Designing a minibinder against a DUF4123 domain-containing protein

The target was a DUF4123 domain-containing protein, possibly just one domain of it.

Target sequence: MTTWMLLVHTDHLLPSLFRQMGRPDFVRLFDSTELMIYSQFSPLLVKDGDDGTLLQAIKEAPTHWPGLVIESEHSAEAVREHLRHLLIIRFKQTRKGMLHYWNPAVAECFFPACTDENLNLWLGPISRLNWHASRETGWQSLDSPHADTWLPSTSNHLLVLSAEQSLALDQYIANGQES

The starting design was a 72-residue minibinder with four helices and a short strand.

Starting sequence: STKKLIQKLFNDNPMMLMDIDEEELKEVQEEVEEEDDEEKKLEILLKLAMKQVKKNPKMAAIFARRLKKLLK

Predicted starting complex, target first:
């Protein structure tokens, strides 16, 4: 089991990461995707260190490190490529969009809206997905019972939002949440 | 700054429309690569991002309110 963090990119992320880890092992998620033109704004996929110092820092100050905590037994390549696969999705029949799933507020509305039938498609190689929803709600998690048997798709077909997922995102937008 | 504005677009939008054809995206990529001035590169990227945000009127309105704070 390996732990990864997919962290929202802020002005302070890289300096904070280097202070915490010295030699952080990370990639920019947008690289090698349609979003590579926006690489400097990409969330960072960070491998947790052997001593767990980044995970501990996130647990102590989750609002300083907005993002996702990802647990998987699959290879780094499998996890990375799946997370890149989630970036661009299809919805409302023919529309295509970048889903900001690494934002904890979006994750809170989106991932619980996954049906049991589609959970394997969205979590893929992820055994456990964790996010800090808010100070009031705290940490949330979602377990995949099928991560062990998951196989990478040979198709480049985009994932399609369910009606439930689409409704959840529409309600999030309609609430007009302010940062 | 232009950089902060783009970052805010990505961080605040739950879904940014990417209904852009491959030829248009390639043309923007080439324009950015040919530009030596980093601020002008960011302006090209902002223009592309704003075009996508404006395709969703609800998000355009929300972003317009937040944009006023960053430009003033």
């Amino acid at each position: 089991m390996t732990t990864w963090m997919l962290l929202v990119h802020t002005d302070h992320l890289l300096p904070s990461l280097f202070r915490q880890m010295g030699r952080p092992d990370f990639v920019r998620l947008f690289d090698s995707t349609e979003l590579m033109i926006y690489s400097q704004f990409s969330p960072l996929l960070v491998k947790d260190g052997d001593d767990g110092t980044l995970l501990q820092a996130i647990k102590e100050a989750p609002t300083h490190w907005p993002g996702l905590v990802i647990e998987s037994e699959h290879s780094a390549e499998a996890v990375r490529e799946h997370l890149r696969h989630l970036l661009i999705i299809r919805f409302k029949q023919t529309r295509k969009g970048m889903l900001h799933y690494w934002n904890p507020a979006v994750a809170e509305c989106f991932f619980p809206a996954c049906t049991d039938e589609n959970l394997n498609l969205w979590l893929g190689p992820i055994s456990r997905l964790n996010w800090h929803a808010s100070r009031e709600t705290g940490w949330q998690s979602l377990d995949s019972p099928h991560a062990d048997t998951w196989l990478p798709s040979t198709s480049n077909h985009l994932l399609v939002l369910s009606a439930e997922q689409s409704l959840a995102l529409d309600q999030y937008i309609a609430n007009g949440q302010e940062s | 700054s232009t950089k902060k504005l783009i970052q805010k677009l990505f961080n605040d939008n739950p879904m940014m429309l990417m209904d852009i054809d491959e030829e248009e995206l390639k043309e923007v990529q080439e324009e950015v690569e040919e530009e030596d001035d980093e601020e002008k590169k960011l302006e090209i990227l902002l223009k592309l991002a704003m075009k996508q945000v404006k395709k969703n009127p609800k998000m355009a309105a929300i972003f317009a309110r937040r944009l006023k704070k960053l430009l003033k």

The target's site included an aromatic and hydrophobic patch (F30, I37, Y38, F41), a strand region (I88 to L99) followed by H100, and a helical face bearing V106, L169, Y172 and I173. The binder's first three helices met the patch, its loop and strand ran along the target's strand, and its fourth helix reached the helical face. All structures and effects described here are unverified predictions from a structural model. Each trial edited the running best, initially the starting design, and was compared with it.

In trial 1, I6T was predicted to diminish binding. This first-helix position packed against target F41 both before and after. Threonine is smaller and more polar than isoleucine, so it probably made a poorer partner for the ring. The edit was dropped.

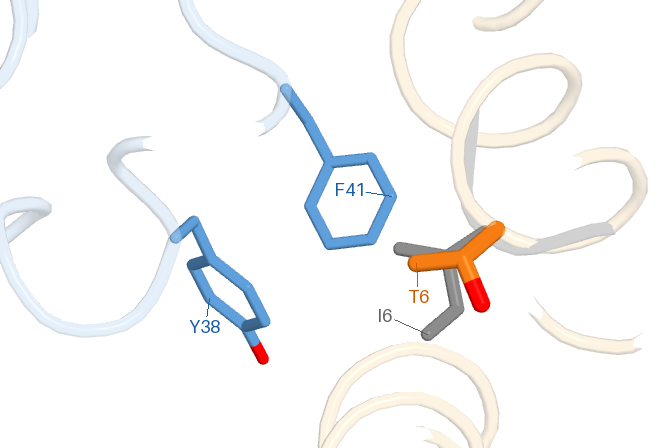
I6T near target Y38 and F41, with the old side chain gray, the new one orange and the target's residues blue. Here and below, any dashes link polar atoms that lie close in one sampled model; the description keeps to bonds found in a majority of the models.

Trial 2, L17W+V28Y, gave a predicted loss. Tryptophan on the binder's strand kept leucine's contacts with target F91 and R95, while tyrosine in the second helix only grazed target I37, against which valine had packed. Binder Q7 also lost hydrogen bonds to the target backbone, though new contacts formed elsewhere. Either large ring may have fitted poorly, and neither was kept.

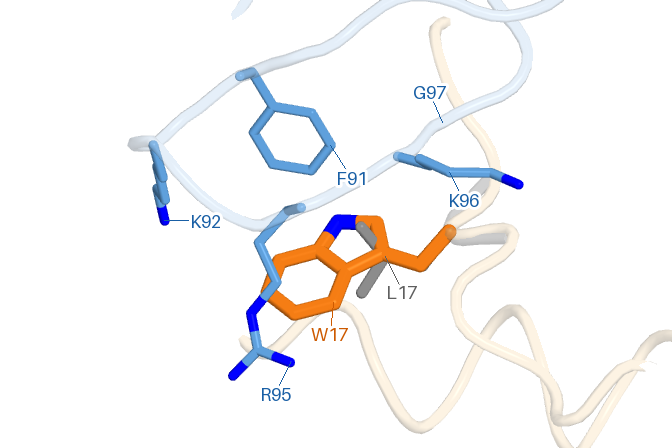
L17W with target F91, R95 and K96.

In trial 3, A49L left predicted binding essentially unchanged. Alanine in the third helix had packed on target Y38 and hydrogen-bonded to it through its backbone, whereas leucine hardly reached it. The contacts did not explain why this cost so little. Alanine stayed.

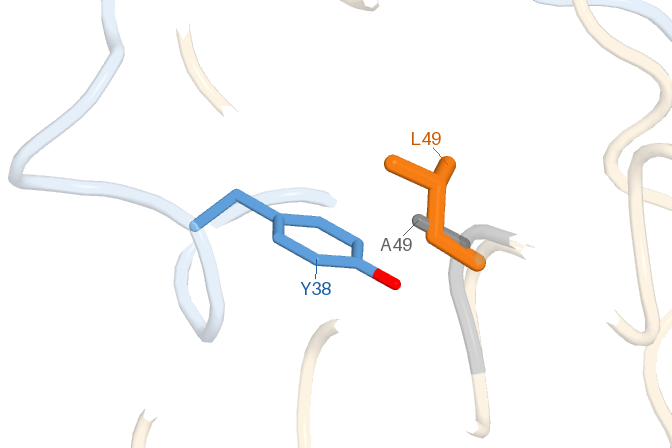
A49L beside target Y38.

Predicted binding was reduced in trial 4, L42E+R66N. Both positions were peripheral: third-helix L42 had brushed target Q40 and F41, and fourth-helix R66 had brushed G176 and S179. Glutamate retained only a faint contact with Q40, and asparagine had no stable partner. Binder E22 also came close to target E34, a possible source of repulsion. Both edits were discarded.

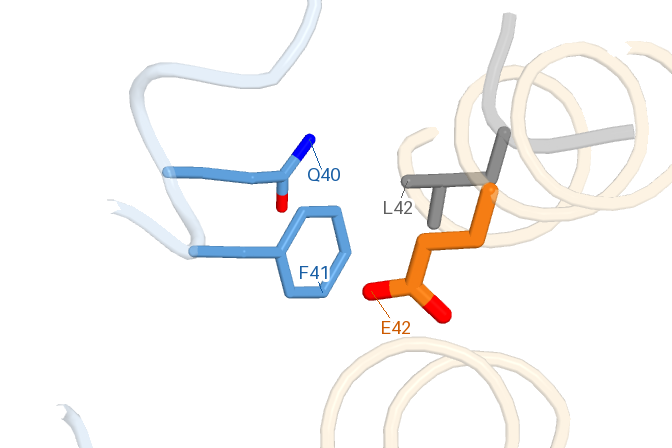
L42E near target Q40 and F41.

Trial 5, D19E, was predicted to boost binding. Aspartate on the binder's strand had formed a salt bridge with target R95 and a hydrogen bond to the K96 backbone. Glutamate gave up that hydrogen bond but kept the bridge and packed on F91 and R95, plausibly helped by its extra methylene. The preceding loop also rearranged: binder M16 replaced P14 as the backbone partner of target H100 and packed on V106 and C109. This design became the running best.

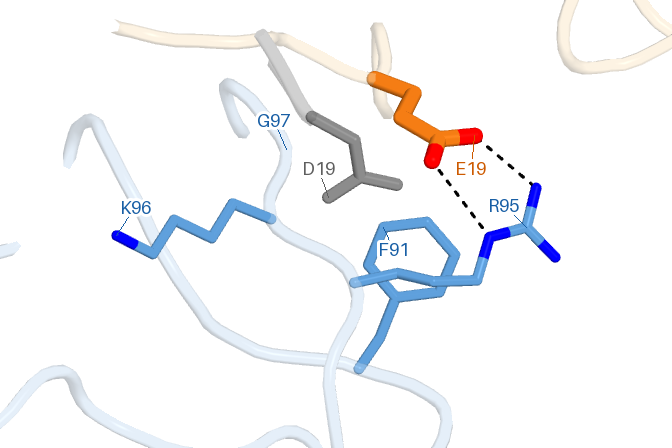
D19E with target F91, R95 and K96, the old binder laid onto the new pose.

Trial 6, E19Q+L42F+I62M, brought a predicted loss. Neutral glutamine still lay against target R95 but lost the salt bridge and the F91 contact. Phenylalanine gained packing on target Q40 and F41, while methionine in the fourth helix lost isoleucine's contact with Q177. The missing charge was a plausible cause, though it was not tested alone. None of the edits was retained.

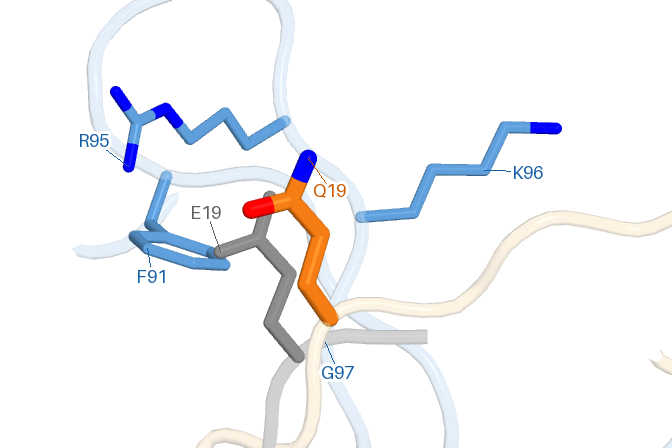
E19Q with target F91 and R95.

In trial 7, K3R+F10L+L42K was predicted to diminish binding sharply. First-helix F10 had nestled among target F30, Y38, F41, M98 and H100. Leucine kept the backbone hydrogen bond to H100 but packed only on Y38 and F41. Arginine added a salt bridge to target D11, and lysine at 42 merely skimmed Q40. An underfilled pocket seemed the likeliest explanation, and the set was rejected.

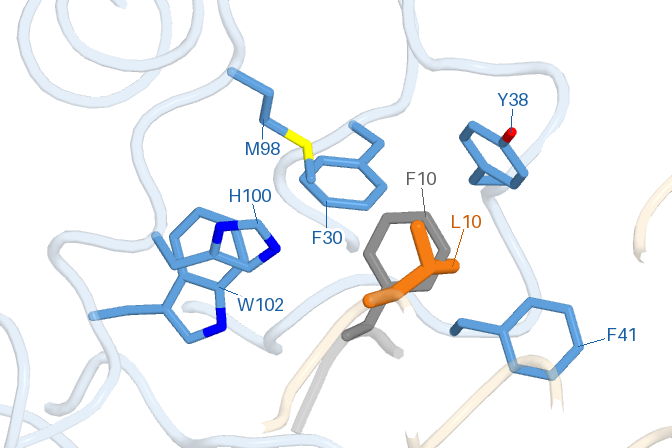
F10L among target F30, Y38, F41, M98 and H100.

Trial 8, K58R, made no appreciable difference to predicted binding. Arginine in the fourth helix packed on target I173, which lysine had only grazed. That added contact apparently offered little, and lysine remained.

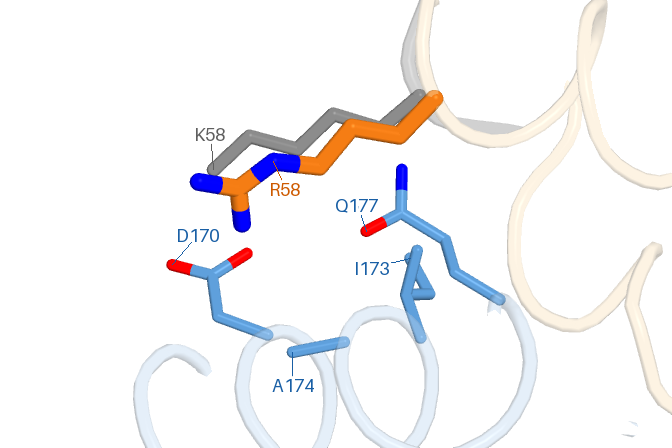
K58R near target D170, I173 and Q177.

Trial 9, K3L+L9F+L42W, produced a large predicted loss. In the first helix, leucine lost K3's packing on target F41, and phenylalanine lost L9's faint contact with H100. Tryptophan packed on target Q40 and F41 and hydrogen-bonded to Q40, but the binder shifted, and its M16 let go of H100 and V106. The bulky ring may have gained local contacts at the expense of the overall fit. The running best stood.

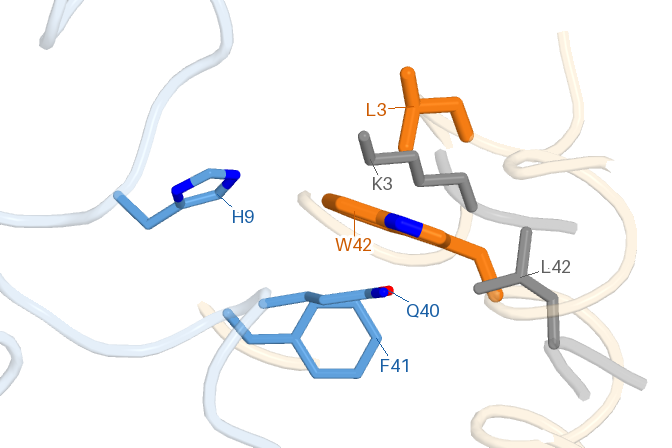
L42W and K3L near target H9, Q40 and F41.

Predicted binding was about the same after trial 10, N13F+M15I+Q29S. In the loop, phenylalanine lost asparagine's hydrogen bonds to target N103 and Y172, while isoleucine traded a backbone hydrogen bond to H100 for packing on F91, G97, L99 and L169. Serine in the second helix largely withdrew from target I37. The pose shifted, with binder P14 again pairing with H100 in place of M16. Gains and losses may have cancelled, and the edits were not adopted.

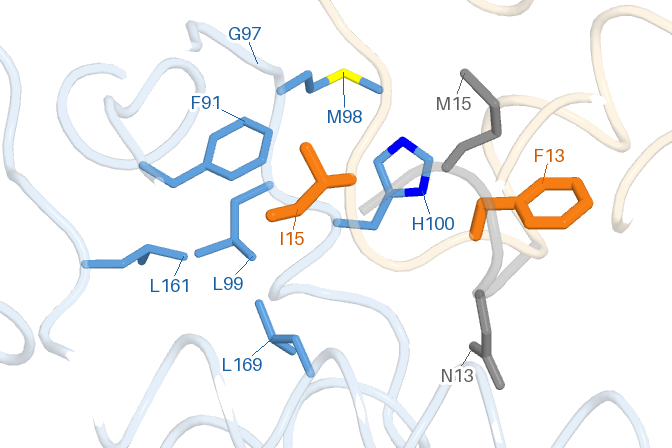
M15I and N13F with target F91, L99, H100 and L169, the old binder laid onto the new pose.

Trial 11, I6D+M15I+E19R, greatly reduced predicted binding. No reliable binding arrangement emerged, so the new contacts were unknown. Aspartate put a charge where isoleucine had packed on target F41, and arginine put a positive charge where glutamate had paired with target R95. These seemed likelier causes than M15I, which had been tolerated in trial 10. All were abandoned.

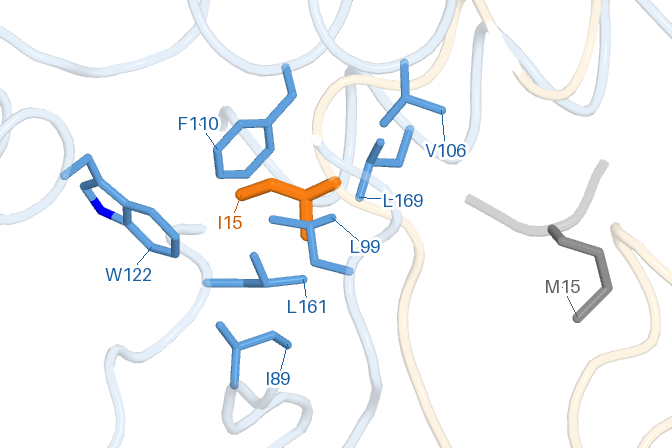
M15I near target I89, L99, V106 and L169, the variant laid onto the earlier design's pose.

Trial 12, F10Y+L25A+R65H, gave a large predicted loss, and the binder could not be placed with confidence. Tyrosine's hydroxyl may have suited the largely hydrophobic pocket around binder F10 poorly. However, alanine also removed the second-helix side chain that had packed on target E34, and histidine replaced a fourth-helix arginine that had brushed Q177. No single edit could be blamed, and none was kept.

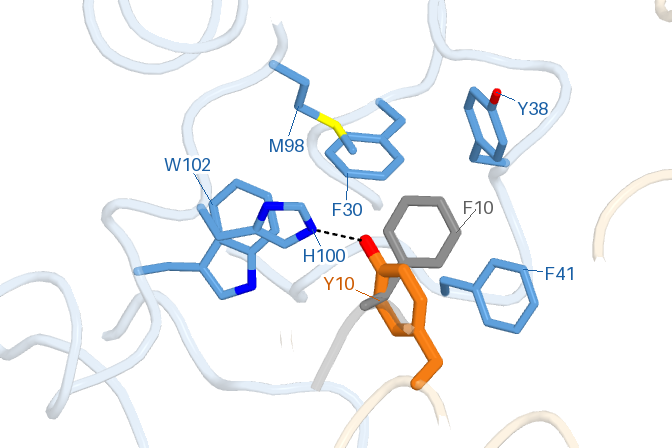
F10Y among target F30, Y38, F41, M98 and H100.

In trial 13, L45K left predicted binding much as it was. Third-helix leucine had packed on target I37 and Y38. Lysine kept only I37, perhaps using its hydrocarbon stem as a partial substitute. Leucine was retained.

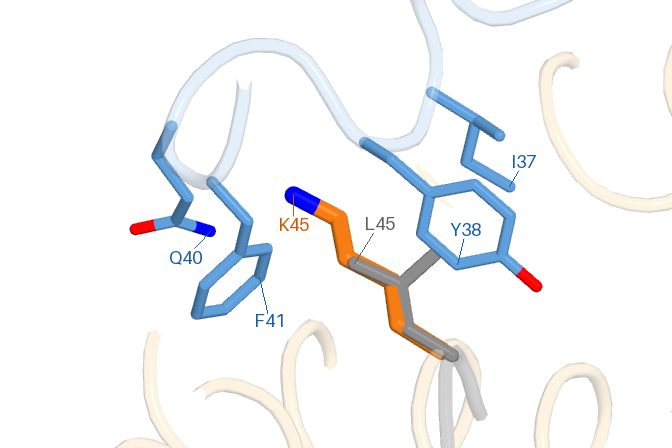
L45K beside target I37 and Y38.

Trial 14, M16P+V28T+K58R, brought a predicted gain. Proline kept the backbone hydrogen bond with target H100 and the packing on V106 and Y172, exchanging C109 and L169 for I173. Its ring may have stiffened the loop in a suitable shape. Threonine packed on target I37 as valine had, and arginine packed on I173 and hydrogen-bonded to Q177. Binder K4 also gained a salt bridge to target D11, and L48 gained packing on I37. K58R alone had been neutral, but the credit could not be assigned further. All three edits were carried forward.

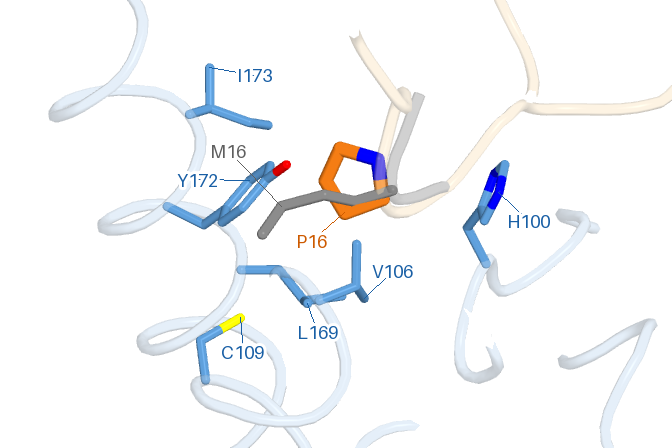
M16P among target H100, V106, Y172 and I173.

Predicted binding was improved in trial 15, M15P+E22S. Methionine had only brushed target H100, whereas proline hydrogen-bonded to it through the backbone. Binder P14 gained a backbone hydrogen bond to target Y172, and P16 reached L169. In the second helix, glutamate had formed a salt bridge with target K96 while lying close to the like-charged E34, and serine hydrogen-bonded to both. A stiffer loop, relief of repulsion or both could explain the gain. Both edits were kept.

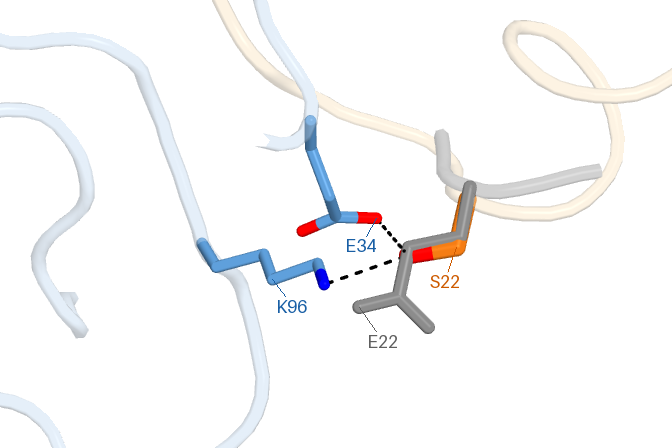
E22S with target E34 and K96.

That design was the overall best. It carried M15P+M16P+D19E+E22S+V28T+K58R and was predicted to bind far better than the start, through a confidently modelled interface.

Final sequence: STKKLIQKLFNDNPPPLMEIDSEELKETQEEVEEEDDEEKKLEILLKLAMKQVKKNPRMAAIFARRLKKLLK

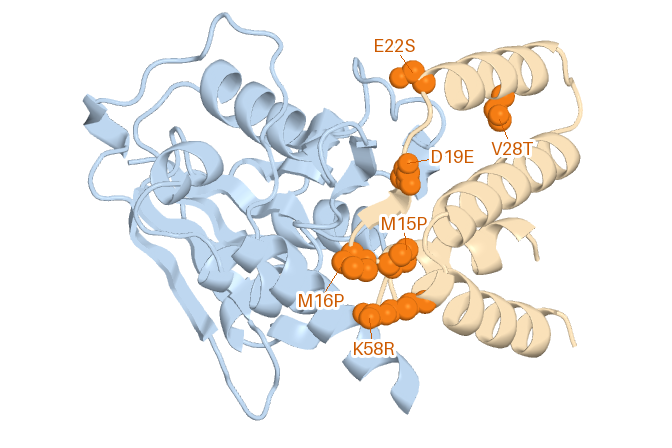
The final complex, with the target pale blue, the binder pale orange and the side chains that differ from the start as orange spheres.

The predictions favored a binder that covered the target's aromatic patch, with a hydrophobic side chain at binder position 6 against F41 and phenylalanine at 10 among F30, Y38, F41, M98 and H100. They favored a proline-rich loop at binder positions 14 to 16, offering backbone hydrogen bonds to target H100 and packing on the helical face. Beyond it, binder L17 packed on target I89, F91 and L99, while binder M18 and I20 paired with the backbone of target M98 and K96. Glutamate was preferred at binder position 19, beside target F91 and R95, and the best design placed a small, neutral hydrogen-bonding residue at 22, near target E34 and K96.

The predictions argued against polarity at binder position 6. Less certainly, because the edits came in groups, they argued against replacing F10, removing the negative charge at 19, or adding large rings at 17, 28 or 42. Single edits at binder positions 45, 49 and 58 changed little, and extra contacts at the rim did not by themselves bring a predicted gain.